User: Which surface of the target does this nanobody cover? The target is small ribosomal subunit protein bS20 from a Hydrogenedentes bacterium.

Target sequence: MANIKSQEKRNRTNELARQRNMAVRSKMKTFVKAAEQAIVGGGDDTAVVVTKAISEIDRAAAKGVIHKNSAARKKASLQLQLSKKSAS

Starting nanobody: QVQLQESGGGLVQAGSSLRLACAATGSGFSEYIMGWYRQAPGKQRGMVAIIISDGRIDYADSVKGRFTISRDNAKNTVYLQMNSLKPEDTATYYCHALYLSAYGGSYRRSSYWGQGTQVTVSS

The predicted pose of the binder on its target:
């Protein structure tokens, strides 16, 4: 009996945390996609969009939404794509 | 909306230093990606330096080690310290503010440019 309100609060808190984590992951994915598209398109602000995507990857790793090794691979992938475009 | 005003340009000799400032008016300065771009006559405008809201910085290879970007969110101002200036640094320098949003999974961007300040480096 004494833990019913505690369980209800815990369930609500867990759902809010899940929604925040999904939002962090979704934002990171959106900026990574935008960075990849900017690299292909070659616009004036490609470096800015890539830098922002790297920031969001690091933020997701800092919040534990993705593993640090996954973050490192995602950042390396963007830099490689950028390097290949500039060599063309 | 954001309005940008550059200052600090001029005519200097090679090896000299200049400090550019860009004052922003409007709301939300701390959320913007701020940057400096430059354009010489007949050339495409190119990135010189950017600083994002979390303090992460990127430079063009041609200016690394000579130029330093910084921002002061209390004064709504971004700076470019330009040391060891070369004739090839001669250009109009533009301040740029970029707001990027991923709200609701939608990617949106708003871009604002200053009117530019001339930097001329003579040999």
């Amino acid at each position: 009996m004494a833990n019913i309100k505690s369980q209800e609060k815990r369930n609500r808190t867990n759902e809010l945390a899940r929604q925040r984590n999904m939002a962090v992951r979704s934002k990171m994915k959106t900026f990574v996609k935008a960075a990849e598209q900017a690299i292909v398109g070659g616009g004036d602000d490609t470096a800015v969009v890539v830098t922002k995507a790297i920031s969001e990857i690091d933020r997701a790793a800092a919040k534990g939404v993705i593993h640090k090794n996954s973050a490192a691979r995602k950042k390396a992938s963007l830099q490689l794509q950028l390097s290949k475009k500039s060599a063309s | 909306q954001v309005q940008l005003q550059e200052s600090g340009g001029g005519l200097v000799q090679a090896g000299s230093s200049l400090r550019l400032a860009c004052a922003a008016t409007g709301s939300g300065f701390s959320e913007y990606i701020m940057g400096w771009y430059r354009q010489a006559p007949g050339k495409q405008r190119g990135m010189v330096a950017i600083i994002i809201s979390d303090g992460r910085i990127d430079y063009a290879d041609s200016v690394k080690g000579r130029f330093t970007i910084s921002r002061d969110n209390a004064k709504n101002t971004v700076y470019l310290q330009m040391n060891s200036l070369k004739p090839e640094d001669t250009a109009t320098y533009y301040c740029h503010a970029l707001y990027l949003s991923a709200y609701g999974g939608s990617y949106r961007r708003s871009s604002y440019w200053g009117q530019g300040t001339q930097v001329t480096v003579s040999s």

Model: It covers neighbouring helices, with a hydrophobic patch around target F31, A34 and V48, bordered by T51, K52, S55 and the acidic D45 and D58. All structures and binding changes here come from a model's assessment of each variant's interface, not from measurement. Numbering runs sequentially along each chain, without an antibody scheme. Mutations are always in the binder, and each mutant is compared with its parent, the best design so far.

User: What happens with R56N, D58R, L100F and R109K?

Model: They bring a predicted gain and form the new parent. F100 keeps the leucine's contacts with target F31 and K52 and also reaches A34 and V49, as suits a broad ring on a hydrophobic patch. K109 preserves the salt bridge to target D45. Binder N56 gives up the bridge to target D58, while binder R58 settles against target T51. The pose also shifts, so no single mutation can take the credit.

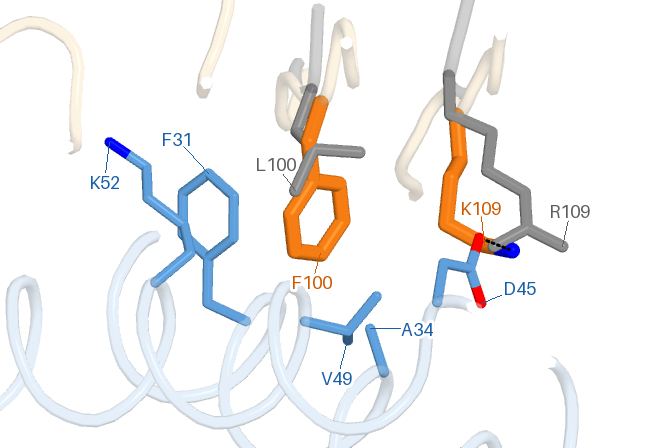
L100F and R109K near target F31, D45, V49 and K52, with old side chains gray, new ones orange and target residues blue. Dashes in these pictures mark polar contacts in a single prediction; the description keeps to bonds found in a majority of the models.

User: And Y107S with S111K?

Model: Predicted affinity is lower, so the parent stays. Binder Y107 lies against target T30 and A34 and hydrogen-bonds to Q37, whereas serine hardly reaches that surface. K111 forms a salt bridge with target D44, which apparently cannot make up for the missing ring.

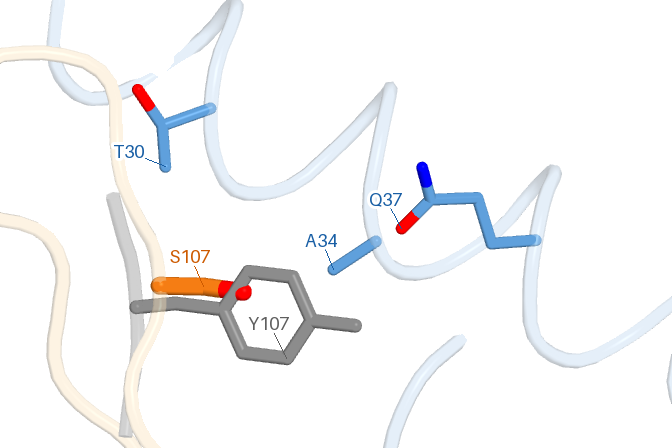
Y107S beside target T30, A34 and Q37.

User: What about I52A and L98A?

Model: This mutant scores far above the parent and replaces it. The old side chains rest on target T51 and V48 respectively, and the alanines only graze them. Elsewhere, binder N56 gains a hydrogen bond to target D58, and binder D54 presses on S55, close to that same acid. Less bulk may let the binder seat better, but the contacts do not explain so large a gain.

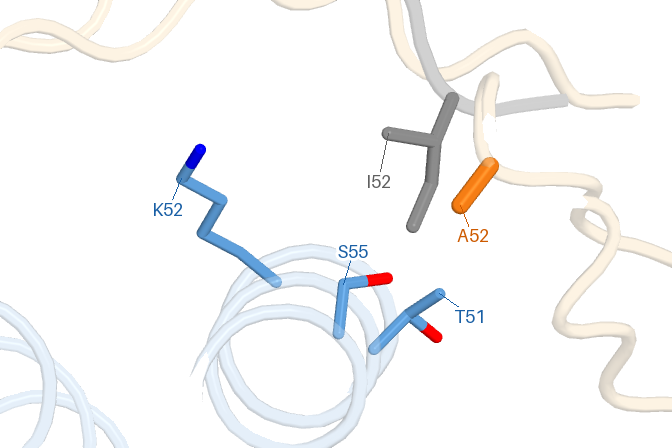
I52A with target T51, K52 and S55.

User: How do I33D, R58N, F100L and S110A fare?

Model: The set is predicted to be harmful. Binder I33 sits on target V48 and K52, which aspartate scarcely touches, and L100 lets go of V48 and V49. Binder N58 trades contact with target A47 for hydrogen bonds to T51 and Q79, while position 110 stays off the target. Thinner hydrophobic cover over V48 is a plausible cause.

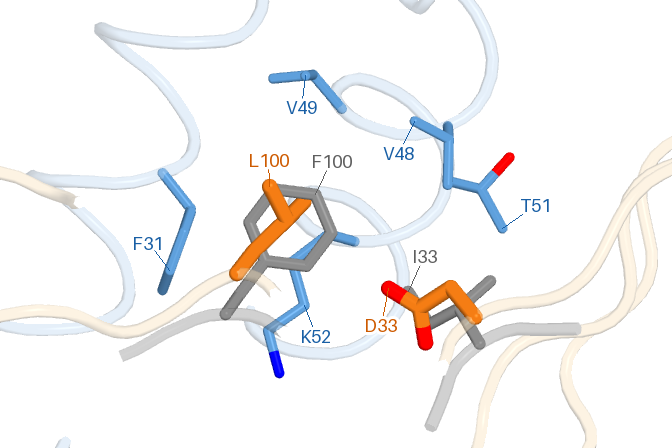
F100L and I33D around target F31, V48, V49 and K52.

User: What do D54P and S106G do?

Model: They are predicted to be helpful, and both are carried forward. Binder D54 hydrogen-bonds to target S55 but lies near the like-charged D58. Proline makes no lasting contact and removes that charge, which may be the benefit. Binder N56 exchanges its hydrogen bonds to target S55 and D58 for one to the T51 backbone, and rests on I54. Position 106 brushes target T30 either way.

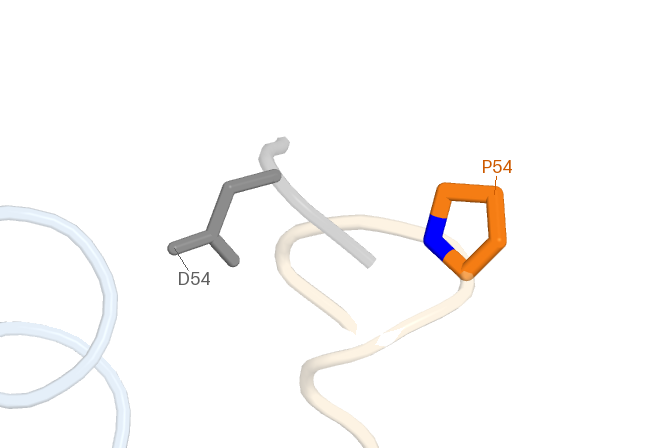
D54P, with the old binder laid onto the new pose and no target residue close enough to draw.

User: Next, H96I and S111A?

Model: The pair is predicted to be harmless, scoring about level with the parent, which is kept. Neither position holds on to the target before or after. New contacts from binder Y37 and M47 to target D44 and A47 bring no evident advantage.

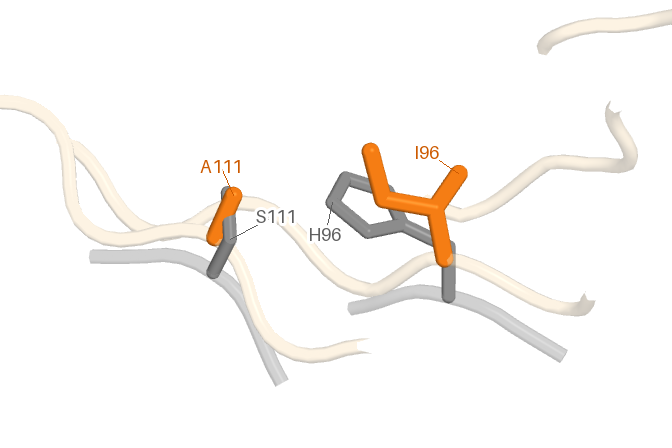
H96I and S111A, with no target residue near enough to show.

User: How about N56R, R58K, F100L and K109R?

Model: The result is a large predicted loss. Binder R56 bridges to target D58, but it loses the T51 backbone bond and approaches the positive K75. K58 drops the hydrogen bond to target Q79, L100 loses V49, and R109 retains the bridge to D45. The added salt bridge seems a poor trade for those contacts.

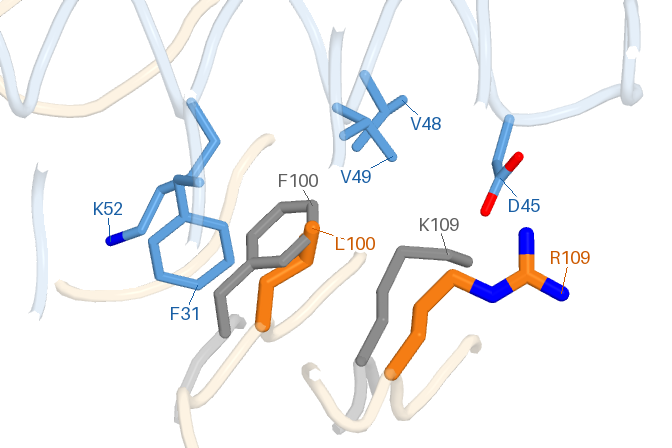
F100L and K109R among target F31, D45, V48, V49 and K52.

User: And N56E with G106Y?

Model: This one scores below the parent. Binder E56 lies against target T51 and I54 but lacks the backbone hydrogen bond. Asparagine's amide can donate to a backbone carbonyl and a carboxylate cannot, which may matter here. Y106, for all its size, only skims target T30.

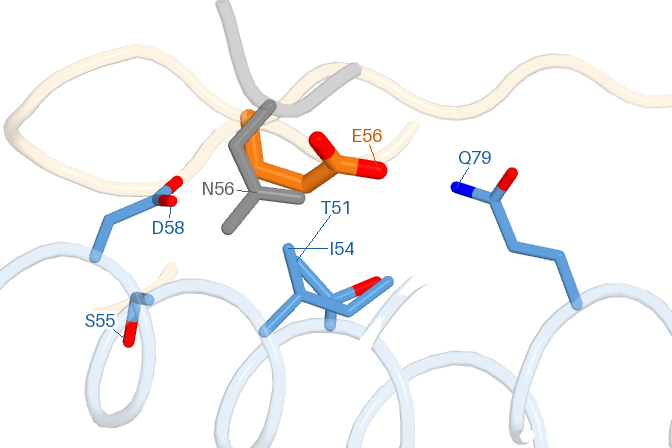
N56E near target T51, I54, S55 and D58.

User: What comes of A102V and S111A?

Model: Predicted affinity is essentially unchanged, and the parent stands. Valine keeps the alanine's contact with target F31 and adds K27, while binder position 111 remains out of contact. Position 102 appears to tolerate a slightly larger nonpolar group.

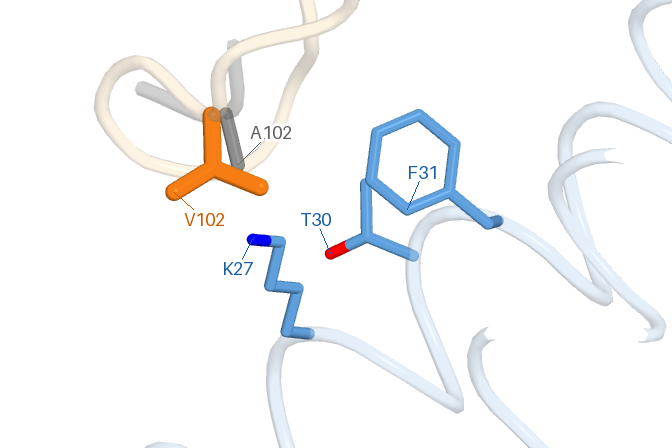
A102V beside target K27, T30 and F31.

User: What about I33L, A52L, F100L and G106R?

Model: Together they give a predicted loss. L33 and L100 touch the same target residues as their predecessors, L52 makes only glancing contact, and R106 makes no stable one. The clearer change is indirect: binder N56 leaves target T51 and I54 for S55. Renewed bulk at binder position 52 might displace it, though that mutation is not isolated.

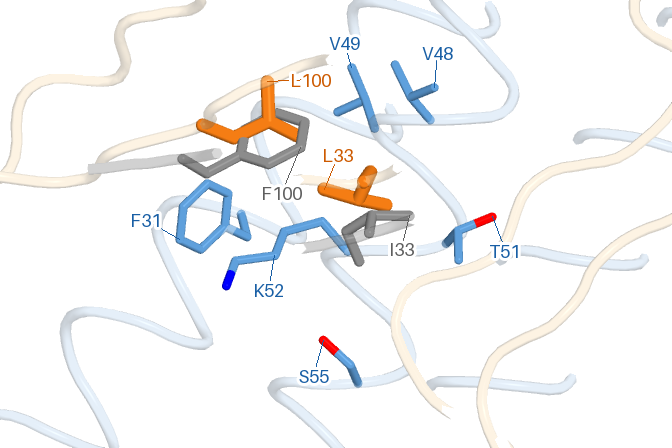
F100L and I33L against target F31, V48, V49, T51 and K52.

User: How does the mutant with F100I, S101G, A102N and G106E do?

Model: Its predicted affinity is much lower. Yet I100 reaches the same target residues as phenylalanine, N102 still meets F31, and G101 grazes it as serine does. E106 loses only a faint touch on target T30. The contacts leave the drop unexplained, although losing a ring and placing a polar amide against F31 could both contribute.

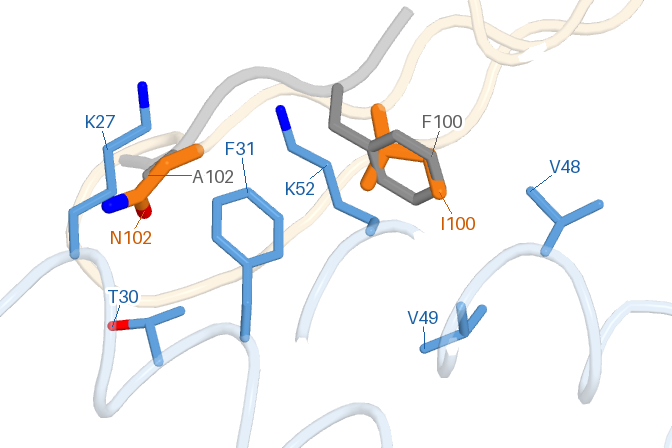
F100I and A102N around target F31, V48, V49 and K52.

User: Now I33W, I50Q, R58Q and G106Q?

Model: They score far below the parent. W33 extends to target S55, Q50 loses A47, and binder Q58 loses both A47 and Q79. Those two glutamines hydrogen-bond to target T51, while Q106 is out of contact. Binder N56 also loses its hold on T51 and I54. Crowding by tryptophan and polar groups on a largely nonpolar face are possible reasons.

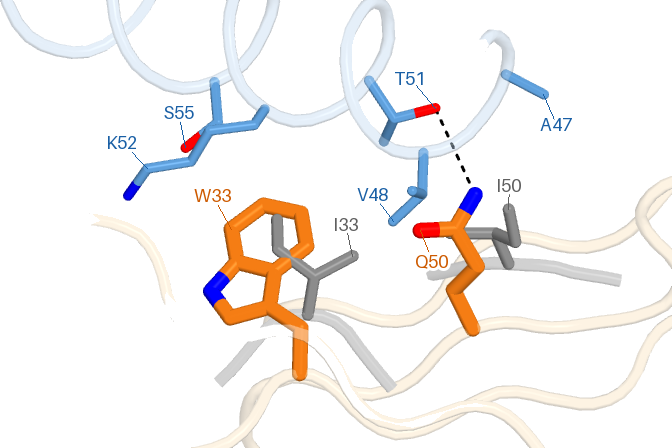
I33W and I50Q with target A47, V48, T51, K52 and S55.

User: And I33T with A102G?

Model: The pair is predicted to be very harmful. T33 keeps target V48 but loses T51 and K52, and G102 has no side chain to lay on F31. Binder N56 loses its backbone bond too. Both mutations remove nonpolar surface, suggesting that even small hydrophobic contacts matter here.

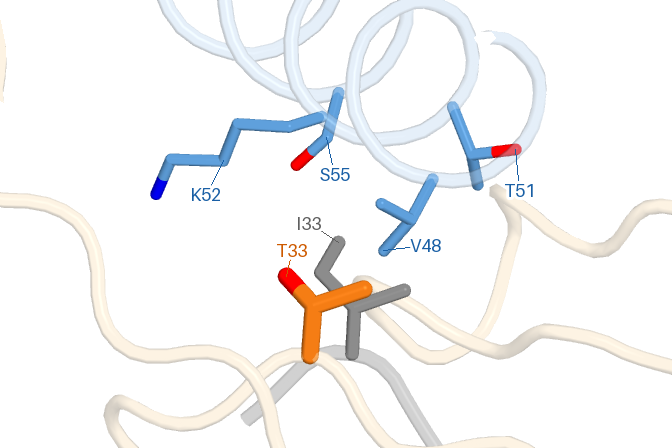
I33T next to target V48, T51, K52 and S55.

User: What of N56D, R58K, F100L and S101R?

Model: Predicted affinity is lower. Binder D56 abandons the target's T51 backbone and sits against D58, where the like charges probably repel. K58 lacks the bond to target Q79, and L100 slips off V48. R101, like serine, hardly meets target F31.

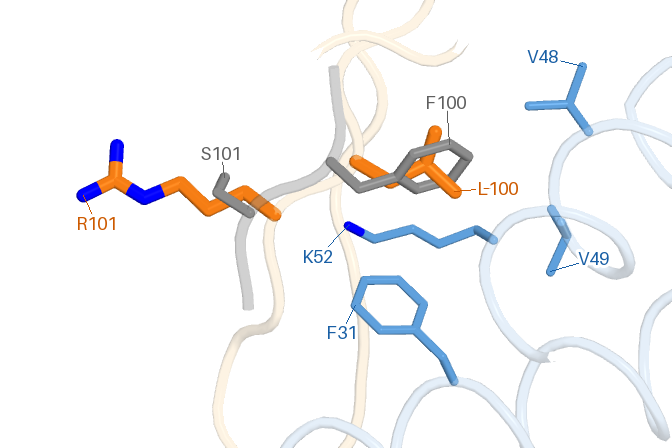
F100L and S101R near target F31, V48, V49 and K52.

User: How do A52I, S53D, F100L and G106S compare?

Model: They score below the parent. I52 presses on target T51 and K52, while binder I33 loses T51 and binder N56 loses both its backbone bond and I54. The larger side chain may be displacing more useful neighbours. L100 keeps the same partners, D53 stays clear, and S106 just brushes target T30.

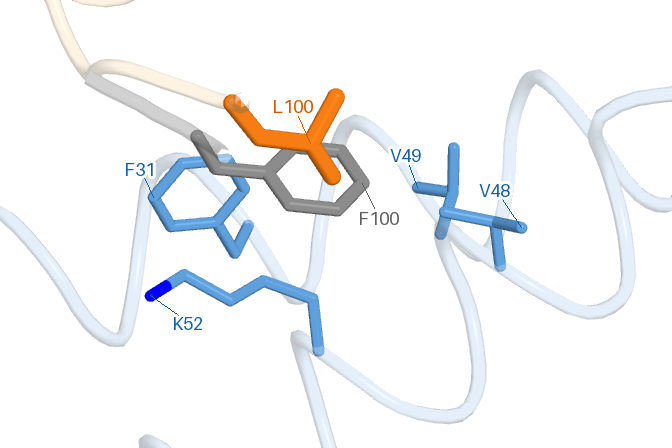
F100L with target F31, V48, V49 and K52.

User: What happens with N56D, F100Y, A102S and Y107I?

Model: A large loss is predicted. Binder D56 again gives up the backbone bond and lies near target D58, and S102 has only a weak touch on F31. Y100 and I107 keep their partners, although tyrosine brings a hydroxyl toward a hydrophobic patch. Charge repulsion and poorer nonpolar packing could both be at work.

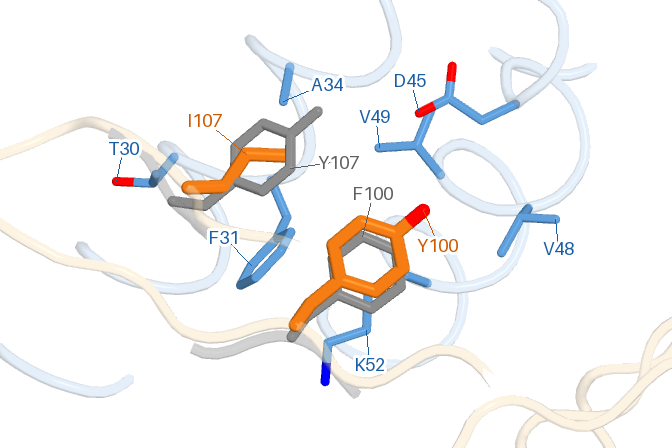
F100Y and Y107I among target F31, A34, V48, V49 and K52.

User: And A52I, G55D, F100L and S110K?

Model: This mutant scores well below the parent, a large drop. I52 moves onto target T51 as binder I33 loses both T51 and V48, and L100 also leaves V48. That exposes the middle of the patch, a likely cost. D55 and K110 make no lasting target contact, though replacing glycine could strain the loop.

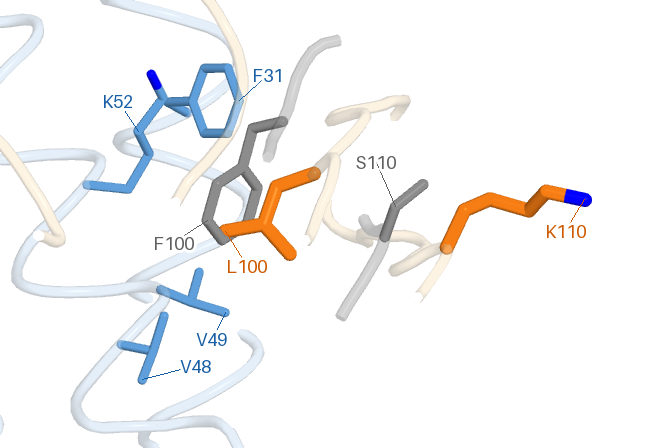
F100L and S110K, shown with target F31, V48, V49 and K52.

User: What about R58P and F100M?

Model: Predicted affinity is far lower. Binder P58 loses the arginine's contact with target A47 and its hydrogen bond to Q79, while the flexible M100 misses V48. Binder I33 and N56 also lose their hold on target T51. Proline may distort the backbone, but the two effects cannot be separated.

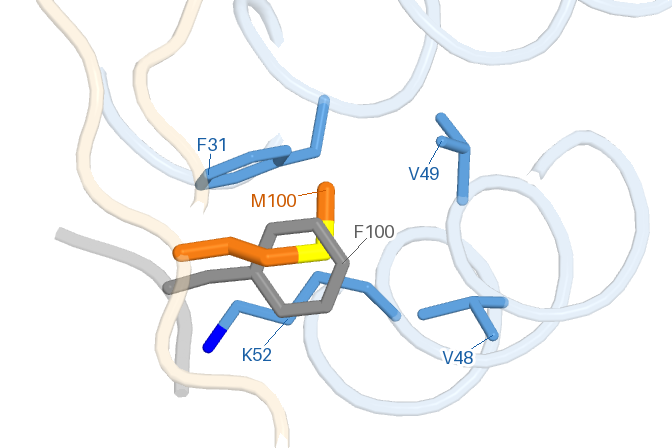
F100M against target F31, V48, V49 and K52.

User: How do I50T, N56E, R58P and Y107L turn out?

Model: They are predicted to be strongly harmful. T50 hydrogen-bonds to target T51 but loses A47 and V48. Binder E56 turns from the T51 backbone to target K75 and Q79, and P58 leaves A47 and Q79 for T51 and L82. L107 loses target A34, and binder A102 loses F31. The new polar contacts seem unable to replace the hydrophobic ones.

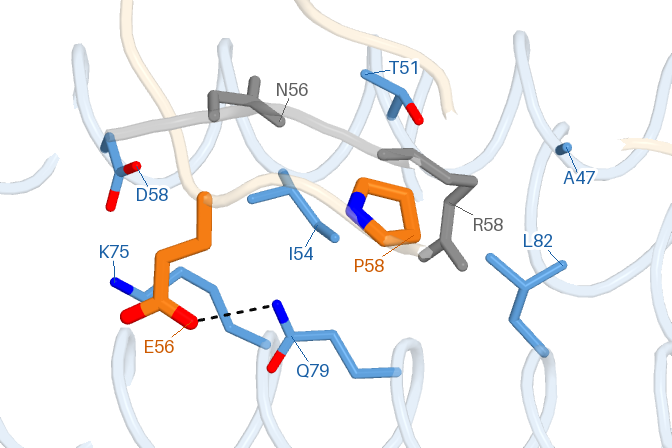
N56E and R58P near target T51, I54, K75, Q79 and L82.

User: Which design is best overall, and what does this target want?

Model: The best carries I52A, D54P, R56N, D58R, L98A, L100F, S106G and R109K. It scores far above the start, with a confidently predicted interface.

Its sequence: QVQLQESGGGLVQAGSSLRLACAATGSGFSEYIMGWYRQAPGKQRGMVAIIASPGNIRYADSVKGRFTISRDNAKNTVYLQMNSLKPEDTATYYCHAAYFSAYGGGYRKSSYWGQGTQVTVSS

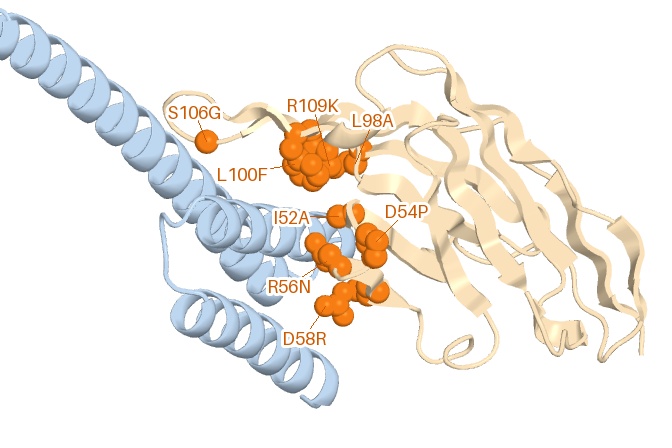
The whole final complex, with the target pale blue, the binder pale orange and side chains that differ from the start as orange spheres.

The predictions favor hydrophobic cover over target F31, A34, A47, V48 and V49. Binder I33 and I50 flank V48 and T51, F100 spans F31 through to K52, and Y107 lies on F31 and A34. Position 102 suits a small nonpolar residue, alanine or valine. Every mutant replacing F100 scores lower, though each carries other mutations too.

Around that core, the predictions favor binder N56 bonding to the target's T51 backbone, binder R58 reaching Q79, and a positive residue at 109 facing D45. Alanines at binder positions 52 and 98 are favored as a pair, as are P54 and G106.

They disfavor acidic residues near target D58, renewed bulk at binder position 52, and polar replacements in the hydrophobic core. An extra salt bridge or hydrogen bond at the edge is not expected to pay for lost packing in the middle.